Target sequence: MAYDEELSDRLQVELEGIMGISEKRMMGGLCFFLDGNMLAGAHRIKSEEPRFMFRVGKDNEAEALGREGAEIVELGGRRMGGLVFVAAEVCDQVALREWISLSMSFVAGLPAKELKG

Starting nanobody (VHH) sequence: QLQLQESGPGLVKPSETLSLTCTVSGGSVSEAYFAWGWIRQPPGKGLEWIGHIDSERDTNYNPSLENRVTISVDTSKNQFSLKLSSVTAADTAVYYCARLVDFDFDPPIILVRGQGTLVTVSS

Folding the sequences together gives this model.
């Protein structure tokens, strides 16, 4: 199962009440957007390793990779700059809030855009 | 190693439906994080994204084509397909199938693309 309800619920709780948040099931998970820009997601590549995804931006990669359980997203051999997976097993509520804060520091500065479709 | 191969008729009559199939080898159409889609290049023009389907079976189509496009997956054959209805000469193009990543970036990121197949719409 690519979708993980537990991780999705954790993100949803932390993002509750923030203006401009929307969500969409895509790419094997549930993704959250701030004013049309992807912010975070809850993903499961395989049934055995659920992960969060955060869009931190290229300038924040060094900060992100210094945190436990983070790695740059790489799909099909292609590195996705500014996008990190974080192992759910090391991401407690405090860590989750800190990851959301890092992602917000980048995404909130982006121009708002219309969601596709 | 992942490979994509387009198949289908190279000639389609106006007003009929263009139908193409992409056979995937070295990977699975059901794998998370990937979408499977179609791109075309009309003669003398740039690439145009047609649409794609993801592991949750959600489709995303180019708005200019969405009323005429259907993309579907056959997991038992490890294939995905394109149907484009009511074709005209403007639909003559080289059609490519592709493995994509789309976290709502614009445009989607192409990871692997097939060799392409020319489809001519002609009487």
């Amino acid at each position: 199962m690519a979708y993980d309800e537990e991780l999705s619920d954790r993100l949803q709780v932390e993002l509750e009440g923030i203006m401009g948040i929307s969500e969409k099931r895509m790419m094997g998970g549930l993704c959250f957007f701030l004013d049309g820009n992807m912010l975070a997601g809850a993903h499961r590549i395989k049934s055995e390793e659920p992960r969060f995804m955060f869009r931190v931006g290229k300038d924040n990669e060094a900060e992100a990779l210094g945190r436990e359980g983070a790695e740059i997203v790489e799909l099909g051999g292609r590195r996705m700059g500014g996008l990190v997976f974080v192992a759910a097993e090391v991401c407690d509520q405090v860590a989750l809030r800190e990851w959301i804060s890092l992602s917000m520091s980048f995404v909130a500065g982006l121009p708002a855009k219309e969601l596709k479709g | 190693q992942l490979q994509l191969q387009e198949s289908g008729p190279g000639l389609v009559k106006p007003s009929e439906t263009l139908s193409l199939t992409c056979t995937v080898s070295g990977g699975s159409v059901s794998e998370a994080y990937f979408a499977w889609g179609w791109i075309r290049q009309p003669p003398g023009k740039g690439l145009e994204w047609i649409g794609h389907i993801d592991s949750e079976r959600d489709t995303n189509y180019n708005p200019s084509l969405e009323n005429r496009v259907t993309i579907s997956v056959d997991t038992s054959k490890n294939q995905f397909s394109l149907k484009l209805s009511s074709v005209t000469a403007a639909d003559t193009a080289v059609y490519y199938c592709a493995r994509l990543v789309d976290f709502d970036f614009d445009p989607p990121i192409i990871l692997v693309r097939g060799q392409g197949t020319l489809v001519t719409v002609s009487s």

The target is a TfoX N-terminal domain-containing protein from Pseudomonadota. Its site combines strands and loops into a largely hydrophobic surface, including Met27, Met53, Leu75, Met80, Leu83 and Phe85, bordered by basic residues such as Arg25, Arg78 and Lys113. The starting binder meets the hydrophobic surface mainly through Tyr33 and Phe34 in CDR1 and Val101 and Phe103 in CDR3, while CDR2 hydrogen-bonds to the backbone of target Met27 and Gly28. Numbering is sequential along each chain and follows no antibody scheme. All structures and binding effects are computed rather than measured, and may be mistaken. Each round mutates the best design so far, the incumbent.

Round 1 tests Phe34→His + Asp104→Tyr + Ile109→Tyr, and the predicted effect is negative. In the incumbent, Phe34 rests on target Leu75 and Gly76, Asp104 meets target Phe33 and Lys113, and Ile109 lies against target Arg78. The variant cannot be placed reliably on the target, so its contacts are unknown, and no single mutation can be blamed.

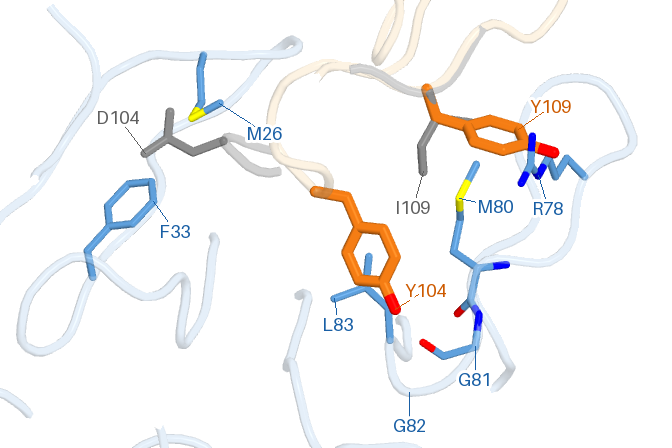
Asp104→Tyr + Ile109→Tyr overlaid on the incumbent's pose near target Phe33, Arg78 and Met80, with old side chains gray, new ones orange and target residues blue. In every panel, a dashed line is a polar contact in that particular model; a bond that most other predictions lack is treated as absent in the text.

In round 2, Phe34→Ile is expected to hurt. The CDR1 ring that covers target Leu75 and Gly76 gives way to a smaller, branched side chain, and no clear binding mode emerges. Hydrophobicity alone appears insufficient here.

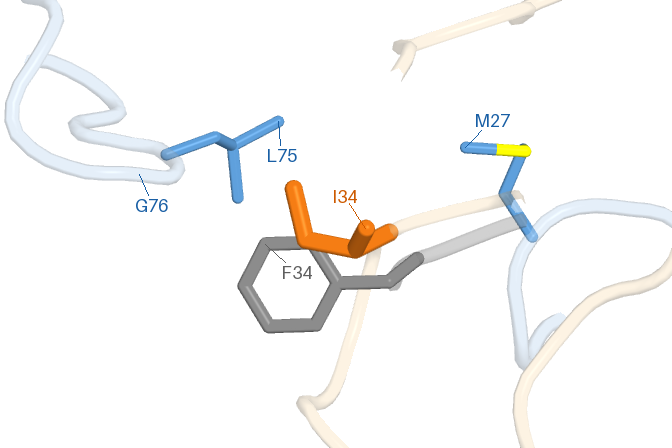
Phe34→Ile beside target Met27, Leu75 and Gly76.

Round 3 introduces Ile109→Pro, which is predicted to be deleterious. The isoleucine in CDR3 leans on target Arg78, whereas the variant's position is uncertain. Proline has less reach and restricts the backbone, either of which could disturb that contact.

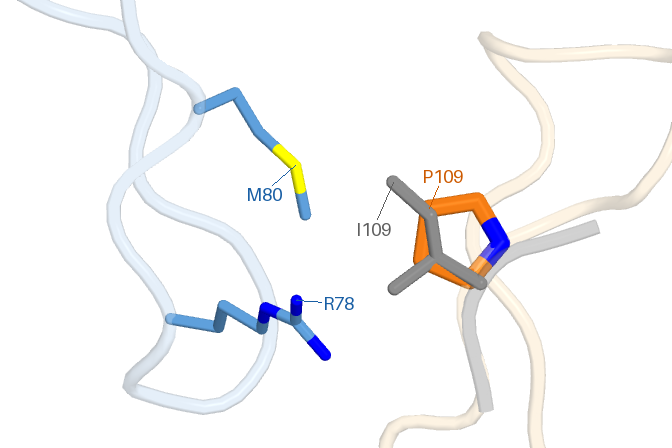
Ile109→Pro overlaid on the incumbent's pose, with target Arg78 and Met80.

Pro108→Asp, in round 4, has a negative predicted effect. Pro108 has no persistent target contact and the variant has no dependable placement, so contacts do not explain the result. The proline may help shape CDR3.

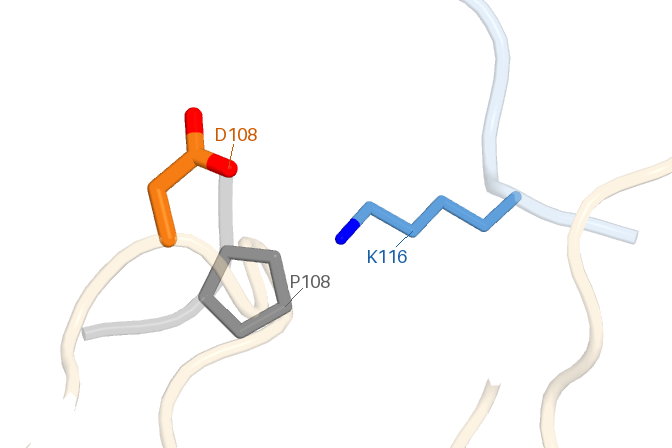
Pro108→Asp superimposed on the incumbent's pose near target Lys116.

Round 5 makes Phe103→Pro, and the variant is expected to be a weaker binder. Phe103 sits among target Met27, Met53, Leu75 and Leu83, whose nonpolar side chains suit an aromatic ring. With proline the complex is poorly defined, plausibly because this space is left unfilled and the CDR3 backbone is altered.

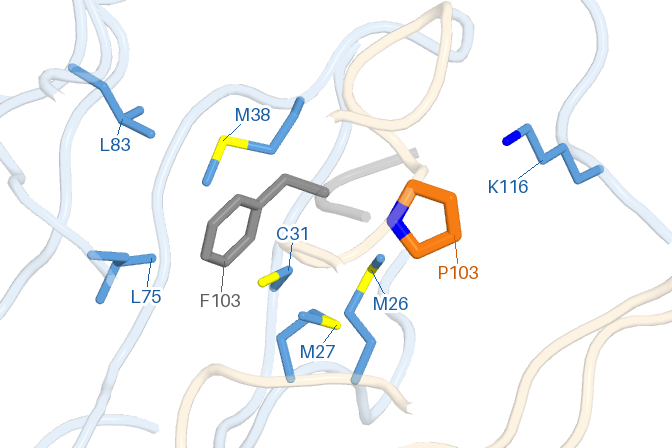
Phe103→Pro overlaid on the incumbent's pose among target Met27, Met38, Leu75 and Leu83.

In round 6, Ser55→Tyr is predicted to be deleterious. The small CDR2 serine hydrogen-bonds to the backbone of target Gly28. Tyrosine holds its hydroxyl much farther out and may not fit so near the target's main chain, although the variant's model is too uncertain to show this.

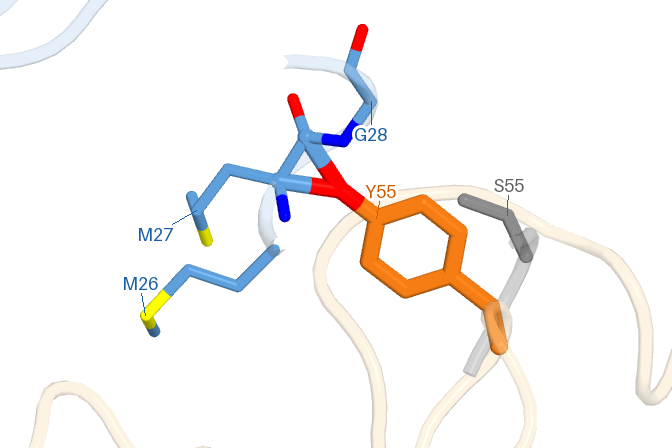
Ser55→Tyr beside target Met26, Met27 and Gly28.

Round 7 tests Phe34→Leu, which is expected to hurt. As with isoleucine, no trustworthy arrangement replaces the ring's contact with target Leu75 and Gly76. The two aliphatic substitutions together suggest that this loop prefers the broad, flat face of phenylalanine.

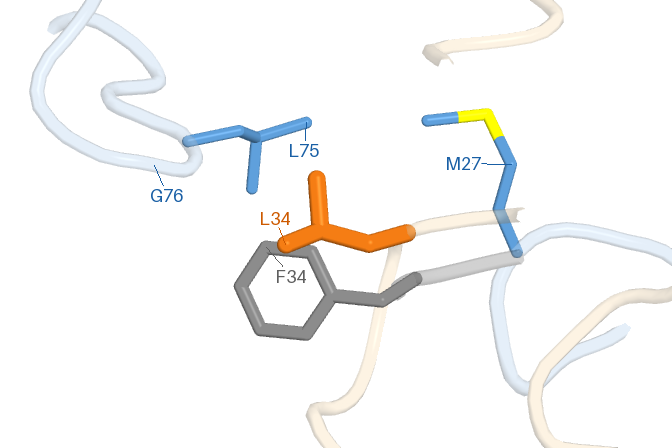
Phe34→Leu with target Met27, Leu75 and Gly76.

For Val101→Gly in round 8, the predicted effect is negative. Valine nestles against target Leu75 and Met80, and the variant finds no settled orientation. Glycine removes that nonpolar surface and probably loosens CDR3 as well.

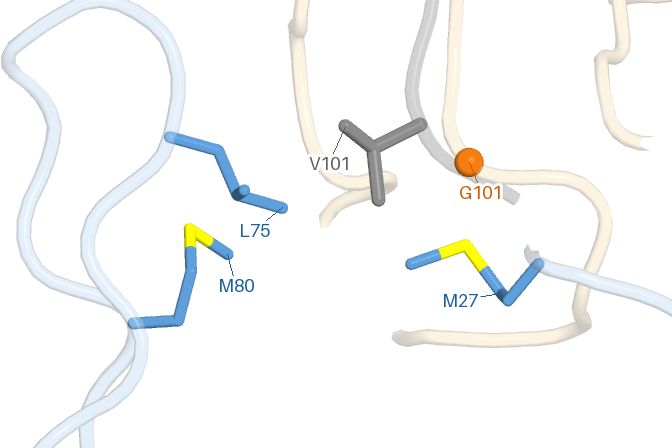
Val101→Gly near target Met27, Leu75 and Met80.

Round 9 combines Val29→Ile + Pro107→Gly + Ile109→Pro and is expected to give a weaker binder. Of the original residues, only Ile109 has a steady target partner, Arg78, and the new contacts cannot be assigned. Ile109→Pro is already unfavorable alone, so little can be concluded about the other two. The starting design remains the incumbent.

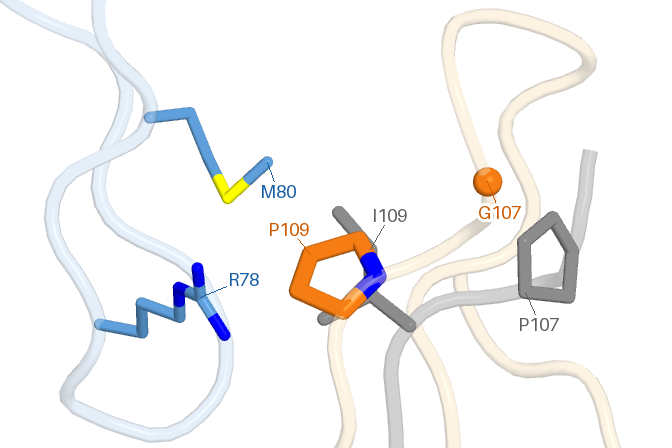
Pro107→Gly + Ile109→Pro with target Arg78 and Met80.

Round 10 introduces Glu56→Asp, which is predicted to be strongly beneficial. In CDR2, glutamate forms a salt bridge with target Arg25 and touches Gly28. Aspartate instead lies against target Arg25 and Met26 and hydrogen-bonds to the Gly28 backbone. Elsewhere, binder Tyr33 gains contact with target Met53, and binder Phe105 with target Leu83. Keeping the charge on a side chain one methylene shorter may let CDR2 sit closer and the other loops settle with it. This variant becomes the incumbent.

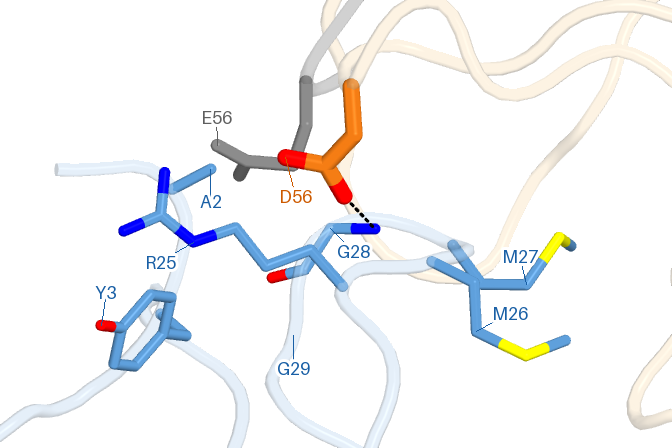
Glu56→Asp beside target Arg25, Met26, Met27 and Gly28.

In round 11, Phe34→Val + Leu100→Tyr + Ile109→Leu is expected to hurt substantially. The set removes the ring at 34, enlarges a CDR3 residue that only grazes target Met27, and reshapes the side chain at 109. No reliable complex results. Losing Phe34 is a plausible contributor given rounds 2 and 7, but its share is not isolated.

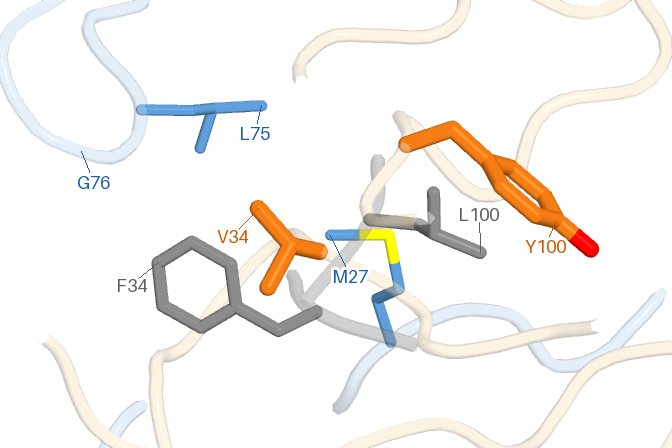
Phe34→Val + Leu100→Tyr near target Met27, Leu75 and Gly76.

Round 12 makes Asp104→Gly, and the predicted effect is strongly negative. In the incumbent, Asp104 forms both a backbone hydrogen bond and a salt bridge with target Lys113; glycine keeps only the hydrogen bond. Binder Ala32 also loses contact with target Gly28, and binder Asn60 with target Lys116. The missing charge pair or added flexibility may account for the cost in this sequence context.

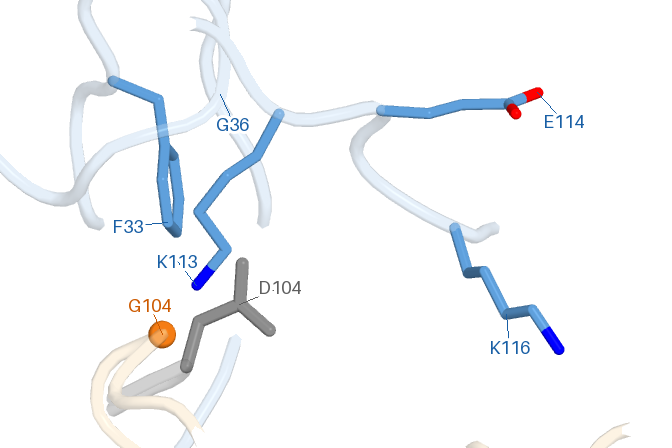
Asp104→Gly with target Phe33, Lys113 and Lys116.

Tyr33→Val + Asp56→Trp + Asp106→Gln, in round 13, is expected to yield a much weaker binder. Binder Tyr33 shares a main-chain hydrogen bond with target Met27 and contacts His43, Ile45, Met53, Leu75 and Phe85. Asp56 fits closely at target Gly28, while Asp106 only brushes target Lys113 and Lys116. The variant's placement is unresolved. Valine probably cannot cover the tyrosine's surface and tryptophan may crowd CDR2, but these effects cannot be separated.

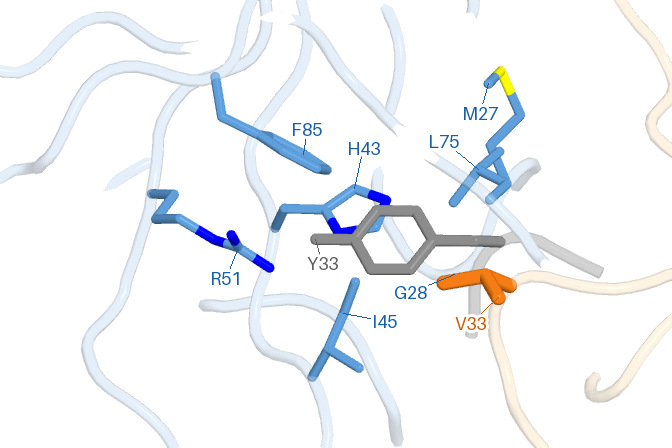
Tyr33→Val among target Met27, His43, Ile45, Leu75 and Phe85.

Round 14 tests Ala32→Ser + Asp56→Glu + Phe105→Tyr, predicted to be strongly deleterious. Ala32 contacts target Gly28 and Ile45, whereas serine only skims Gly28. Glu56 forms a salt bridge with target Arg25 but lacks the hydrogen bond to Gly28. Tyr105 gives up target Leu83 for marginal contact with Gly81 and Lys113.

The changes spread beyond the mutated positions. Binder Tyr33 loses its main-chain bond to target Met27 and its contact with Met53, and binder Ala35 leaves Met27. New contact between Tyr33 and Met27, and a backbone hydrogen bond from binder Ile110 to target Arg78, apparently do not compensate. The result fits the preference for aspartate at 56, though the added hydroxyls may also matter.

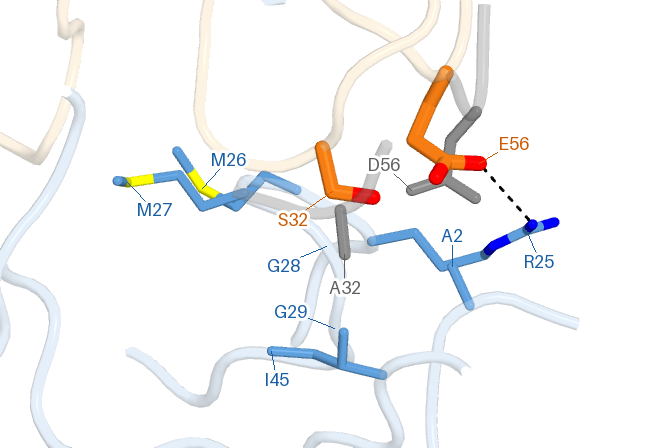
Ala32→Ser + Asp56→Glu near target Arg25, Met27, Gly28 and Ile45.

In round 15, Ala32→Tyr + Ala35→Asn + Asp54→Trp has a large negative predicted effect. The incumbent's alanines lie against the target's Met27–Gly28 loop, and its Asp54 touches Met26 and Met27 while hydrogen-bonding to the Met27 backbone. The variant has no well-defined binding mode. Crowding by the new rings, a polar amide beside methionine and loss of the carboxylate are all possible causes.

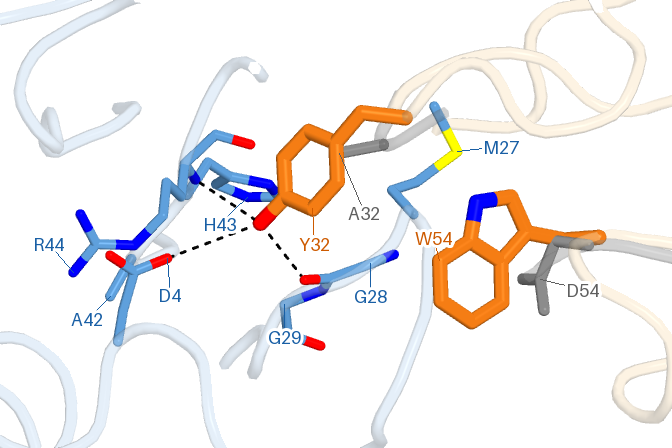
Ala32→Tyr + Asp54→Trp with target Met27, Gly28, His43 and Arg44.

Round 16 combines Asp56→Glu + Asn60→Glu + Val101→Gly and is expected to hurt considerably. In the incumbent, Asp56 bonds to target Gly28, Asn60 touches target Lys116, and Val101 meets target Leu75 and Met80. The new contacts are indeterminate. Earlier single mutations disfavor both Glu56 and Gly101, so the effect of an acid at 60 remains open.

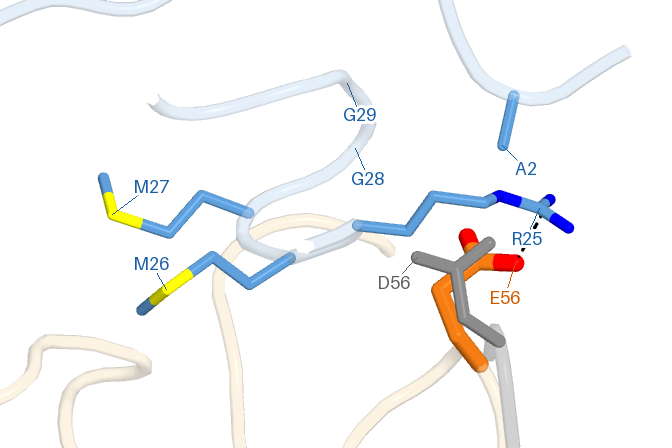
Asp56→Glu beside target Arg25, Met26, Met27 and Gly28.

Round 17 introduces Ala35→Phe + Leu100→Ile + Asp104→Gly, and the predicted effect is positive. Phe35 keeps alanine's contact with target Met27 using a larger side chain, while Ile100 gives up leucine's faint contact with that residue. Gly104 again retains the backbone hydrogen bond to target Lys113 without the salt bridge. Binder Phe103 gains target Met80, while binder Ala32, Asp54 and Asn60 lose contact with target Gly28, Met26 and Lys116, respectively.

Because Asp104→Gly alone is strongly unfavorable, one or both accompanying mutations appear to offset or alter its effect. An aromatic ring against methionine is a plausible gain, but no variant isolates it. All three mutations are carried forward.

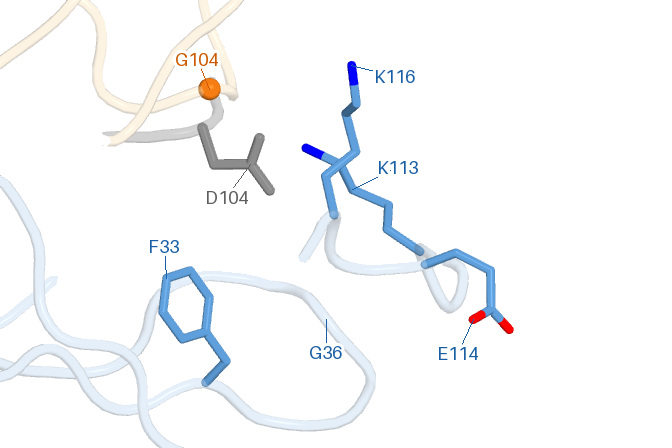
Asp104→Gly near target Phe33, Gly36, Lys113 and Lys116.

The best design overall carries Ala35→Phe + Glu56→Asp + Leu100→Ile + Asp104→Gly. It is expected to be a much stronger binder than the starting nanobody, and its interface is modelled with moderate confidence.

Final sequence: QLQLQESGPGLVKPSETLSLTCTVSGGSVSEAYFFWGWIRQPPGKGLEWIGHIDSDRDTNYNPSLENRVTISVDTSKNQFSLKLSSVTAADTAVYYCARIVDFGFDPPIILVRGQGTLVTVSS

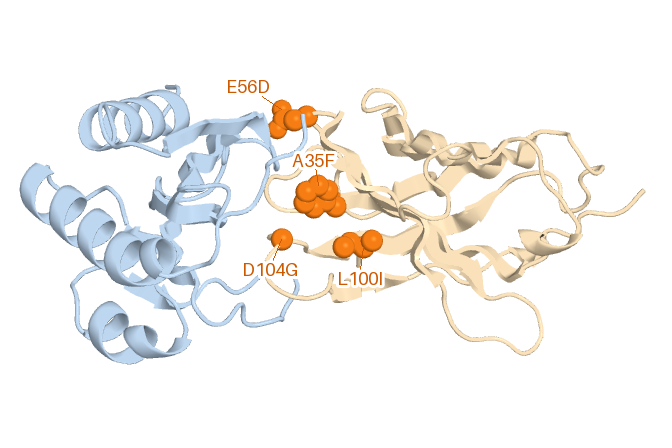
The final complex, with the target pale blue, the binder pale orange and side chains that differ from the start as orange spheres.

The predictions favor a binder that covers this target's methionine-rich surface with aromatic and other nonpolar side chains. In CDR1, Tyr33 spans target His43, Ile45, Leu75 and Phe85 while bonding to the Met27 backbone, Phe34 covers Leu75, and Phe35 meets Met27. In CDR3, Phe103 occupies the hydrophobic center, supported by Val101 on target Leu75 and Met80, Phe105 on Arg55 and Leu83, and Ile109 on Met80.

In CDR2 they favor short polar residues: Asp54, Ser55 and especially Asp56, the only mutation predicted to help on its own. In the final model, Asp54 and Asp56 hydrogen-bond to the target backbone at Met27 and Gly28, and Asp56 and Asp58 pair with target Arg25 and Lys24, respectively. The predictions disfavor aliphatic replacements at binder position 34, tyrosine at 55, the longer acid at 56, glycine at 101, proline at 103 or 109, and aspartate in place of Pro108. Glycine at 104 is favored only in the combination that also carries Phe35 and Ile100.